Scientist: The target is a bacterial DUF4926 domain-containing protein: MSIKEHDCVVLTADLPKEGLKAGDVGTVVHIHGGGVAYEIEFMTFAGKTIAVATVEASDVRPVGERDVSHVRELASAFAGSRCSF

The starting nanobody, numbered sequentially, is: QVKLQESGGGLVQPGGSLRLSCASSVPVSIFNMIGWYRQAPGKQRELVAGIFRNGGTLYADSVKGRFTISRDDAKNTVFLQMNSLTTEDTAVYYCNAFLYLEGRGYFYWGQGTQVTVSS

Folding the sequences together gives this model.
């Protein structure tokens, strides 16, 4: 398993209840069941936490070395930590 | 403080069913994930099933289609319905909850309930 706590990961599926979409990047804050699922904090570039979501391993991937930053604007924001790029 | 109390374990024949309960001293809806782990003798503790804050569910491959997790927010209780049990399901089953609050992770474990499947 290559995903570790504090890694940046990319959603590969939408999470509509959290207002999140595939392609959104977050930081792993906990690993459930040795990698069956992850707890992931998603935040704006300003560092405001927008959601902390439980995501199955099949719905995330590690940030790749060929990934390019892209911006998706949200309607609301919450305080929190941010992912290091 | 947060307390989790399991019940419903016991001895059952192969092919039988059991329903485990996990009663929480706080609303179960606050947890990012609450569910069940199990540990058989000589084996590592493994995730069996979990229910997310948003209502999504997760199952280990070995229990899919046989086990169903559910949450009753009014009773502050999580249930695990276990059907079509085999001897390989024999283990101590632990309720576990995870809470991520203000940048910190908190884990809560019950004491465990024994499930024994034998003929």
């Amino acid at each position: 398993m290559s995903i570790k706590e504090h890694d940046c990961v990319v959603l590969t599926a939408d999470l509509p209840k959290e207002g999140l979409k595939a392609g959104d990047v977050g930081t792993v804050v906990h690993i459930h069941g040795g990698g069956v699922a992850y707890e992931i904090e998603f935040m704006t570039f300003a560092g405001k936490t927008i959601a902390v979501a439980t995501v199955e391993a099949s719905d995330v991937r590690p940030v790749g070395e060929r990934d390019v930053s892209h911006v998706r604007e949200l309607a609301s924001a919450f305080a929190g930590s941010r992912c290091s790029f | 403080q947060v307390k989790l109390q399991e019940s419903g374990g016991g001895l059952v024949q192969p092919g039988g069913s059991l329903r485990l309960s996990c009663a929480s001293s706080v609303p179960v809806s606050i947890f990012n994930m609450i569910g069940w782990y199990r540990q058989a003798p000589g084996k590592q503790r493994e995730l069996v099933a979990g229910i997310f804050r948003n209502g999504g569910t997760l199952y280990a491959d070995s229990v899919k289609g046989r086990f169903t997790i559910s949450r009753d927010d009014a009773k502050n209780t999580v249930f695990l319905q276990m059907n079509s049990l085999t001897t390989e399901d024999t283990a101590v089953y632990y309720c576990n909850a995870f809470l991520y609050l203000e940048g910190r992770g908190y884990f809560y474990w019950g004491q465990g309930t024994q499930v024994t499947v034998s003929s």

All structures and binding effects here are predictions, not measurements, and may be mistaken.

The first replacement is F52H, in the binder's CDR2, where phenylalanine rests against target T54. What happens?

Colleague: Predicted binding is much weaker than for the starting design, our reference. The variant has no reliable pose, so contacts cannot explain why this polar ring fares so poorly.

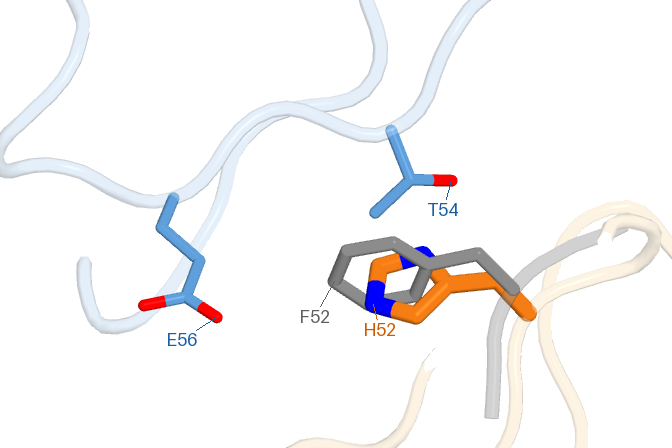
Binder F52H near target T54 and E56, with the old side chain gray, the new one orange and target residues blue. In every panel, a dashed line is a polar contact in that particular model; the description keeps to bonds found in a majority of the models.

Scientist: What about N54R with F98Y? In CDR2, N54 touches target K17 and E18, with a backbone hydrogen bond to K17 and another hydrogen bond to E18. In CDR3, F98 lies against target H30, H32 and E39.

Colleague: The pair underperforms badly in silico, and its placement is uncertain. A long, positive arginine might fit poorly beside K17, but this variant alone cannot separate the two replacements.

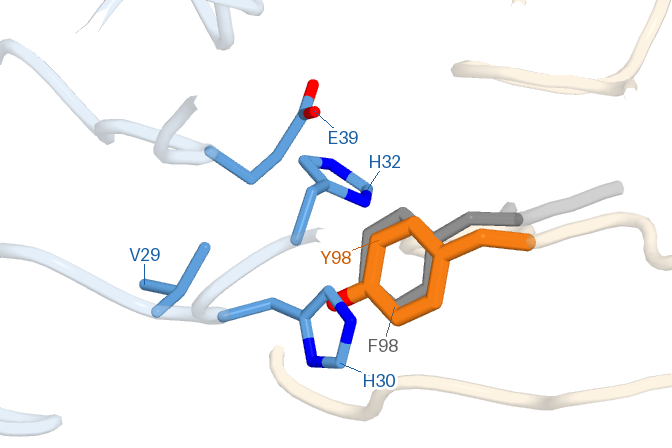
Binder F98Y with target V29, H30, H32 and E39.

Scientist: Suppose that same partner of K17 and E18 changes through N54S, alongside L99T. Binder L99 has no consistent target contact.

Colleague: That is predicted to be very damaging, with no dependable complex. Serine may be too short to reach E18, or threonine may disturb CDR3.

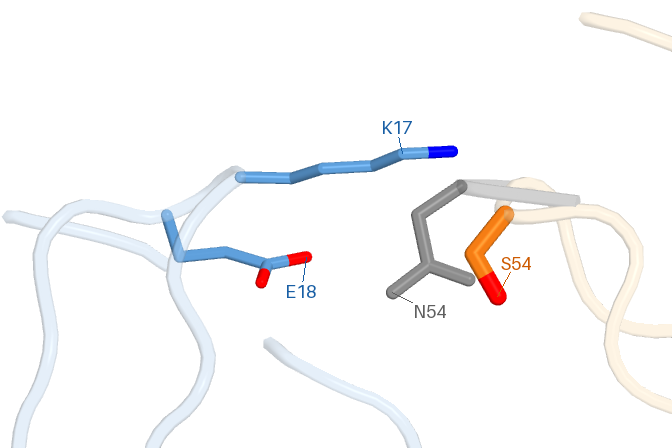
Binder N54S beside target K17 and E18.

Scientist: Binder T57, in CDR2, only grazes target E56. How does T57R do?

Colleague: It is predicted to be tolerated, without gain, so the reference stays. Arginine also just brushes E56, and binder N54 stops packing against target K17. The opposite charges apparently form no useful salt bridge.

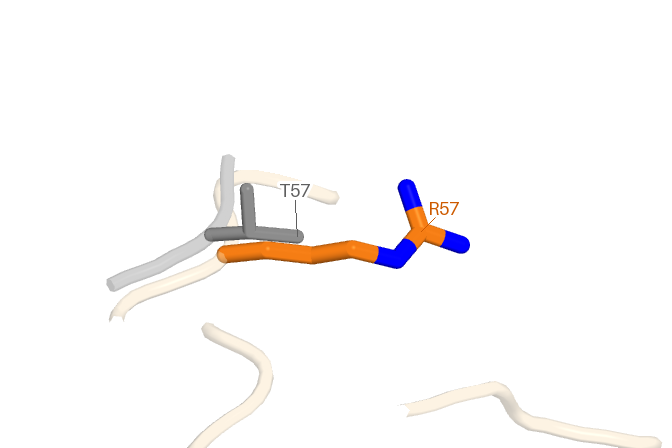
Binder T57R, with no target residue close enough to draw.

Scientist: In CDR1, N32 touches and hydrogen-bonds to target E39, and makes a backbone hydrogen bond with target T54. What does N32K do?

Colleague: It makes predicted binding far weaker and leaves the pose unresolved. Although lysine complements the charge of E39, it may be too long for a site that accommodates a compact amide.

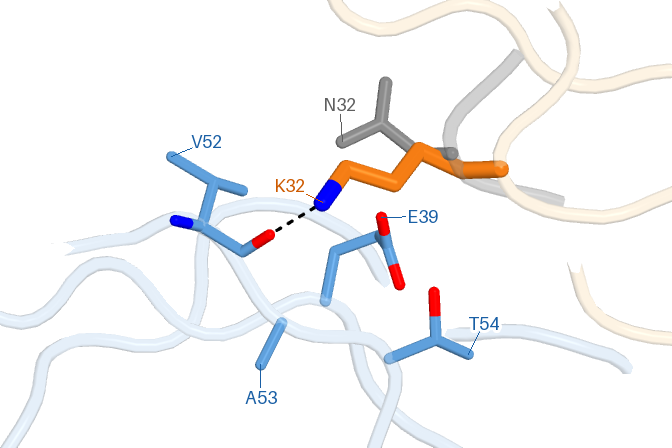
Binder N32K with target E39, V52, A53 and T54.

Scientist: And F98M, replacing the binder ring that meets target H30, H32 and E39?

Colleague: This variant falls far short of the reference in silico. No trustworthy pose emerges, but a flexible methionine plausibly cannot supply the flat surface that an aromatic ring offers the histidines.

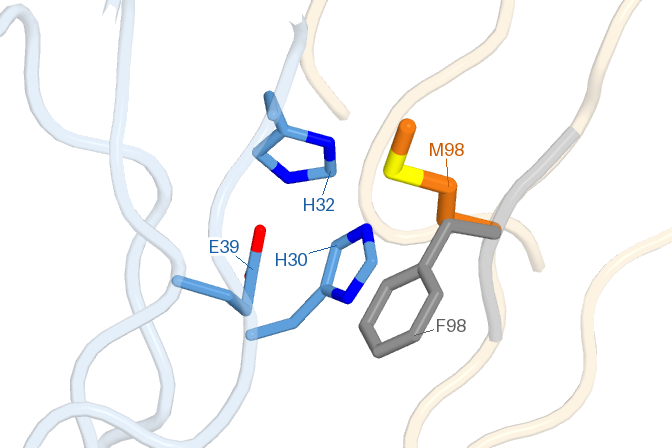
Binder F98M laid onto the reference pose, with target H30, H32 and E39.

Scientist: Take N32F and M33T together in CDR1. N32 bonds with target E39 and T54, while M33 leans on target H32.

Colleague: Together they are predicted to be severely damaging, and the new contacts are uncertain. Phenylalanine lacks the amide's hydrogen bonding, and threonine has less reach than methionine. Either loss could be responsible.

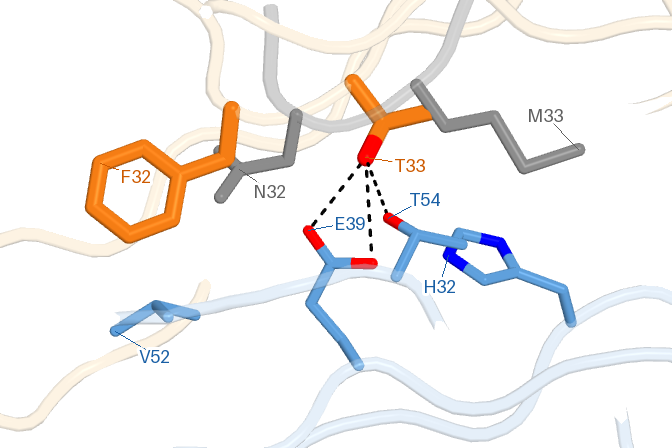
Binder N32F and M33T with target H32, E39, V52 and T54.

Scientist: How about F52W, enlarging the binder ring next to target T54?

Colleague: Predicted binding is weaker, though the drop is smaller than with histidine. The bulky indole may be hard to accommodate, but without a credible pose that remains a guess.

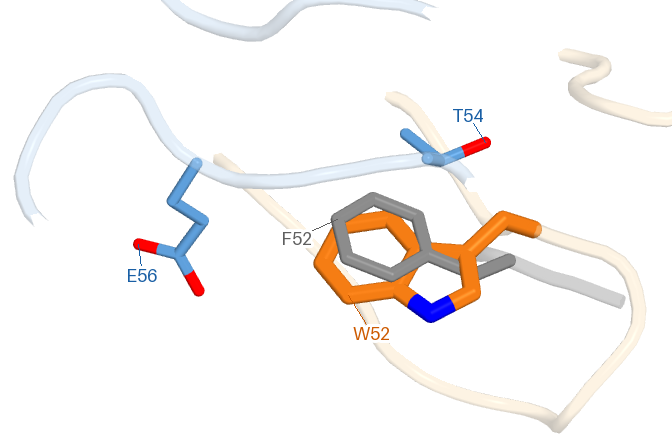
Binder F52W near target T54 and E56.

Scientist: Binder L58, in CDR2, sits against target V36 and E56. What follows from L58K?

Colleague: It underperforms by a wide margin in silico, with no settled placement. Any attraction to E56 seems insufficient, perhaps because V36 needs a nonpolar surface against it and burying a charge is costly.

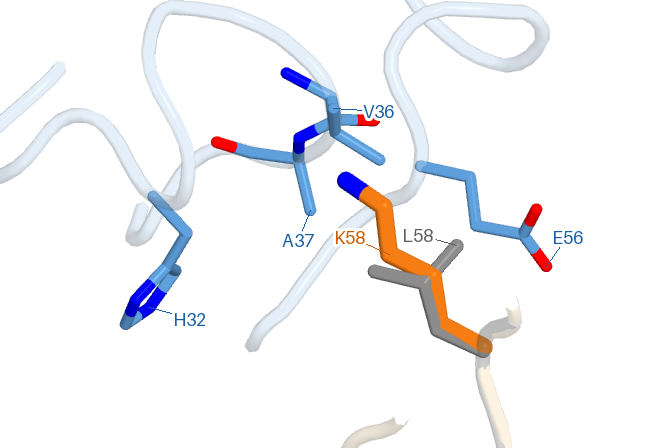
Binder L58K laid onto the reference pose, with target H32, V36, A37 and E56.

Scientist: F107Y adds a hydroxyl to a CDR3 ring that contacts target H30. Does it matter?

Colleague: Predicted binding is essentially unchanged, and the reference keeps F107. Tyrosine preserves the packing and adds a hydrogen bond to H30, which may merely compensate for bonds both groups would otherwise make with water.

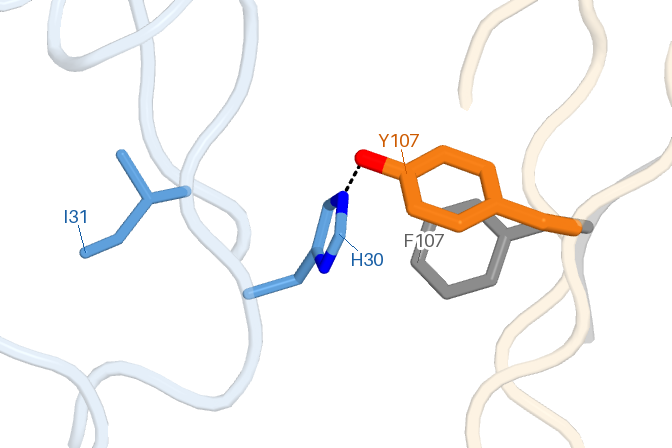
Binder F107Y beside target H30 and I31.

Scientist: What if F52N removes the binder's ring beside target T54 altogether?

Colleague: That is predicted to be tolerated, though it is not carried forward. Asparagine hardly reaches T54. Elsewhere, binder M33, L58 and Y100 gain packing with target T54, A37 and E41, respectively, while binder N54 loses its backbone bond to K17 and its packing with E18. The interface appears to readjust, though why histidine cannot do likewise is unexplained.

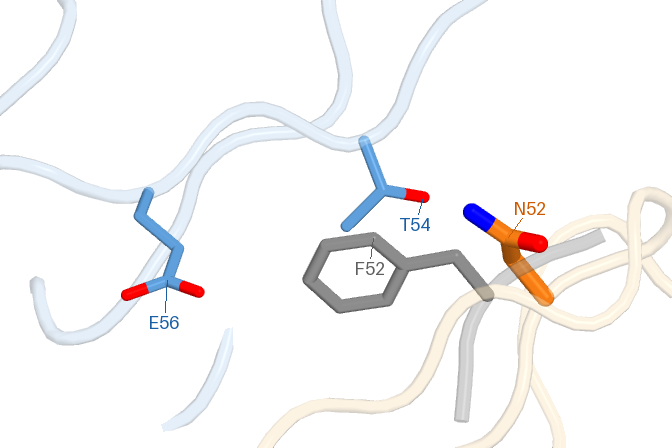
Binder F52N near target T54 and E56.

Scientist: And F98Y by itself, at the binder position facing target H30, H32 and E39?

Colleague: It outperforms the starting design in silico and becomes the reference. Tyrosine keeps the same partners, so contacts alone do not explain the gain, although a ring with a hydroxyl may suit this polar patch. This also suggests that N54R was the liability in the earlier pair.

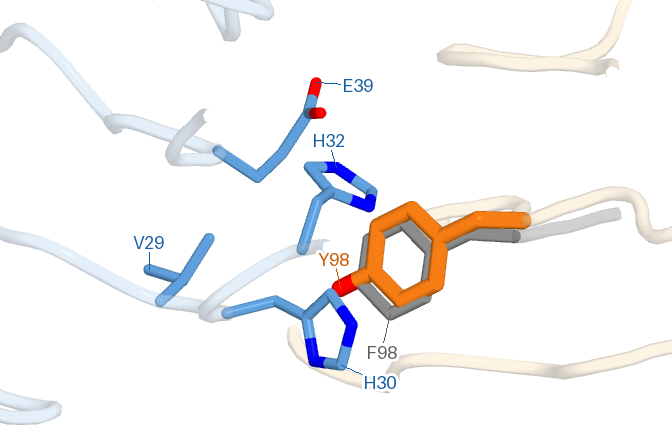
Binder F98Y with target V29, H30, H32 and E39.

Scientist: On that reference, consider R53Q with Y100R. In CDR2, R53 only skims target V52. In CDR3, Y100 lies against target V29, E41 and V52 and hydrogen-bonds to E41.

Colleague: Predicted binding is far weaker, with no clear docking arrangement. Arginine could in principle pair with E41 but may cover the valines poorly. A contribution from R53Q cannot be excluded.

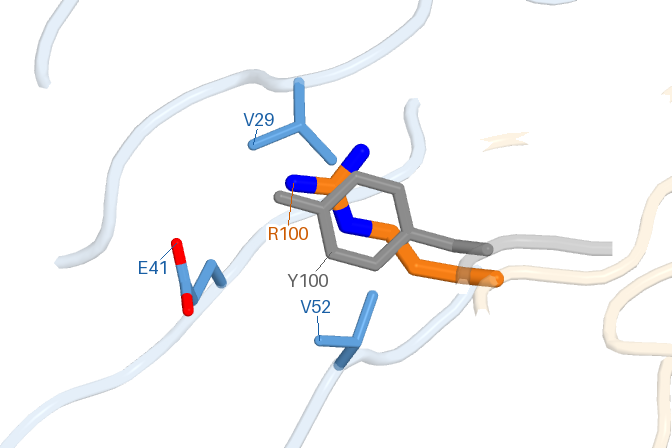
Binder Y100R with target V29, E41 and V52.

Scientist: How does N32H fare, given the binder asparagine's bonds with target E39 and T54?

Colleague: It is predicted to be highly damaging, and no pose is convincing. Histidine can form hydrogen bonds, but like lysine and phenylalanine it is larger than asparagine, so size and geometry probably matter here.

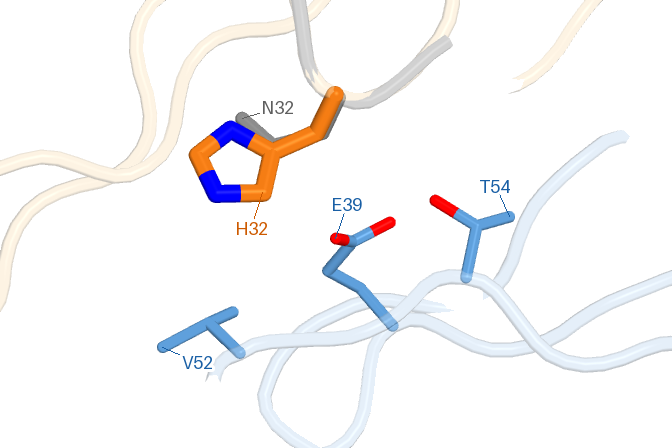
Binder N32H with target E39, V52 and T54.

Scientist: What about R53W with Y100N? Again, binder R53 scarcely meets target V52, while Y100 covers V29 and V52 and bonds to E41.

Colleague: The variant greatly underperforms in silico and cannot be placed with confidence. Asparagine is probably too small to span that patch, though the added tryptophan could also interfere.

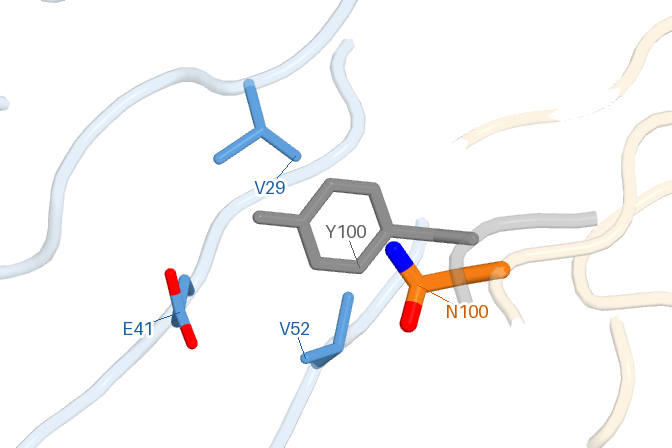
Binder Y100N laid onto the reference pose, with target V29, E41 and V52.

Scientist: Y100D changes only that tyrosine, the binder's partner for target V29, E41 and V52. What is the result?

Colleague: Much weaker predicted binding, this time attributable to position 100 alone. There is no reliable pose, but aspartate would remove the ring from the valines and bring a negative charge near E41, both plausible penalties.

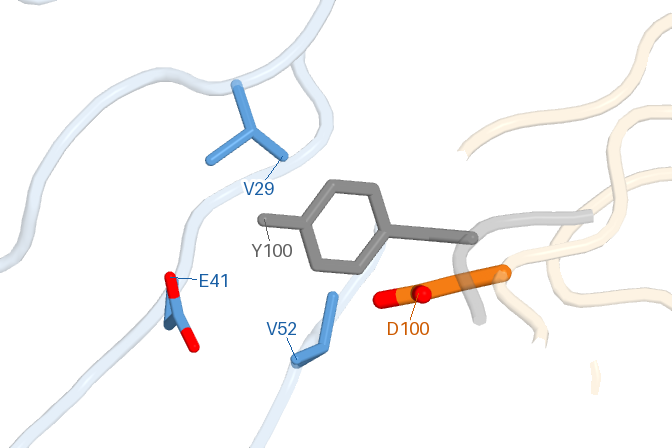
Binder Y100D laid onto the reference pose, with target V29, E41 and V52.

Scientist: Consider F52M with L58V in CDR2. In the current reference, F52 touches target T54 and E56, and L58 touches target V36 and E56.

Colleague: The pair performs about level with the reference in silico and is not kept. Methionine and valine each retain those partners, suggesting that other nonpolar side chains can provide similar packing.

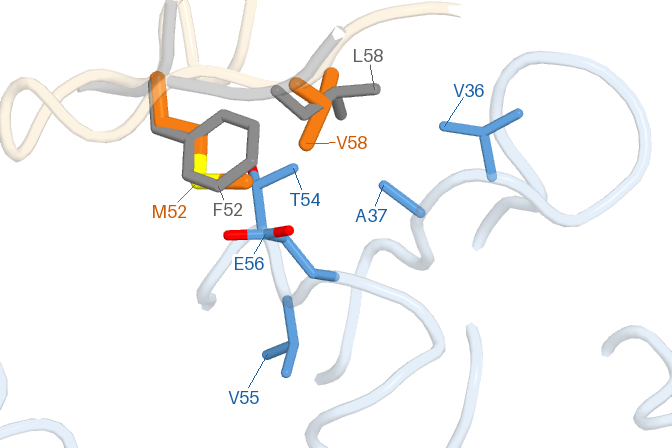
Binder L58V and F52M with target V36, A37, T54, V55 and E56.

Scientist: And L58Y with F107D? Binder L58 contacts target V36 and E56, and binder F107 rests on target H30.

Colleague: Predicted binding is much stronger, and this becomes the reference. Y58 lies against V36 but no longer E56, while D107 only grazes H30. Binder framework residue Y37 gains packing with target G33, and binder N32 loses its hydrogen bond to E39. Tyrosine may cover V36 better, or aspartate may suit an exposed spot near histidine, but the contacts do not explain so large a gain, and neither replacement is isolated.

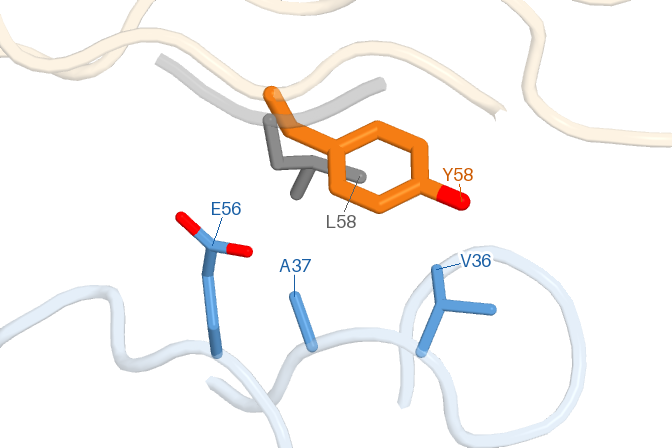
Binder L58Y with target V36, A37 and E56.

Scientist: Which design comes out best overall?

Colleague: The one carrying L58Y, F98Y and F107D. It far outperforms the starting design in silico, with moderate confidence in its modelled interface.

Its sequence is: QVKLQESGGGLVQPGGSLRLSCASSVPVSIFNMIGWYRQAPGKQRELVAGIFRNGGTYYADSVKGRFTISRDDAKNTVFLQMNSLTTEDTAVYYCNAYLYLEGRGYDYWGQGTQVTVSS

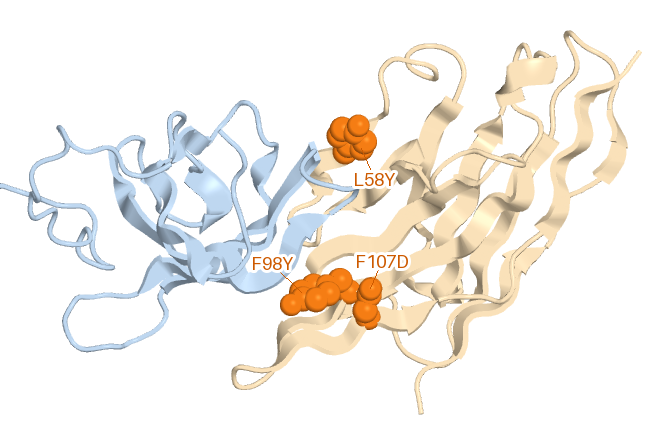
The whole final complex, with the target pale blue, the binder pale orange and side chains that differ from the start as orange spheres.

Scientist: So what does this target want from a binder?

Colleague: The predictions favor tyrosines in CDR3: Y98 against target H30, H32 and E39, and Y100 across target V29 and V52 with a hydrogen bond to E41. They also favor compact asparagines, N32 by target E39 and T54, and N54 by target K17 and E18, although the evidence for N54 comes only from paired replacements.

Target V36 appears to prefer an uncharged partner at binder position 58, with tyrosine doing best in combination with D107. Binder M33, Y37 and L47 complete the interface at target H32, G33 and V36, though their individual importance is untested. Binder position 107 can do without a ring, at least alongside Y58, and position 52 accepts asparagine, or methionine alongside V58.

The predictions argue against larger side chains at binder position 32, histidine or tryptophan at 52, lysine at 58, and losing the rings at 98 or 100. No variant that puts a positive charge near a target glutamate improves predicted binding, so shape and packing look like better guides here than charge pairing alone.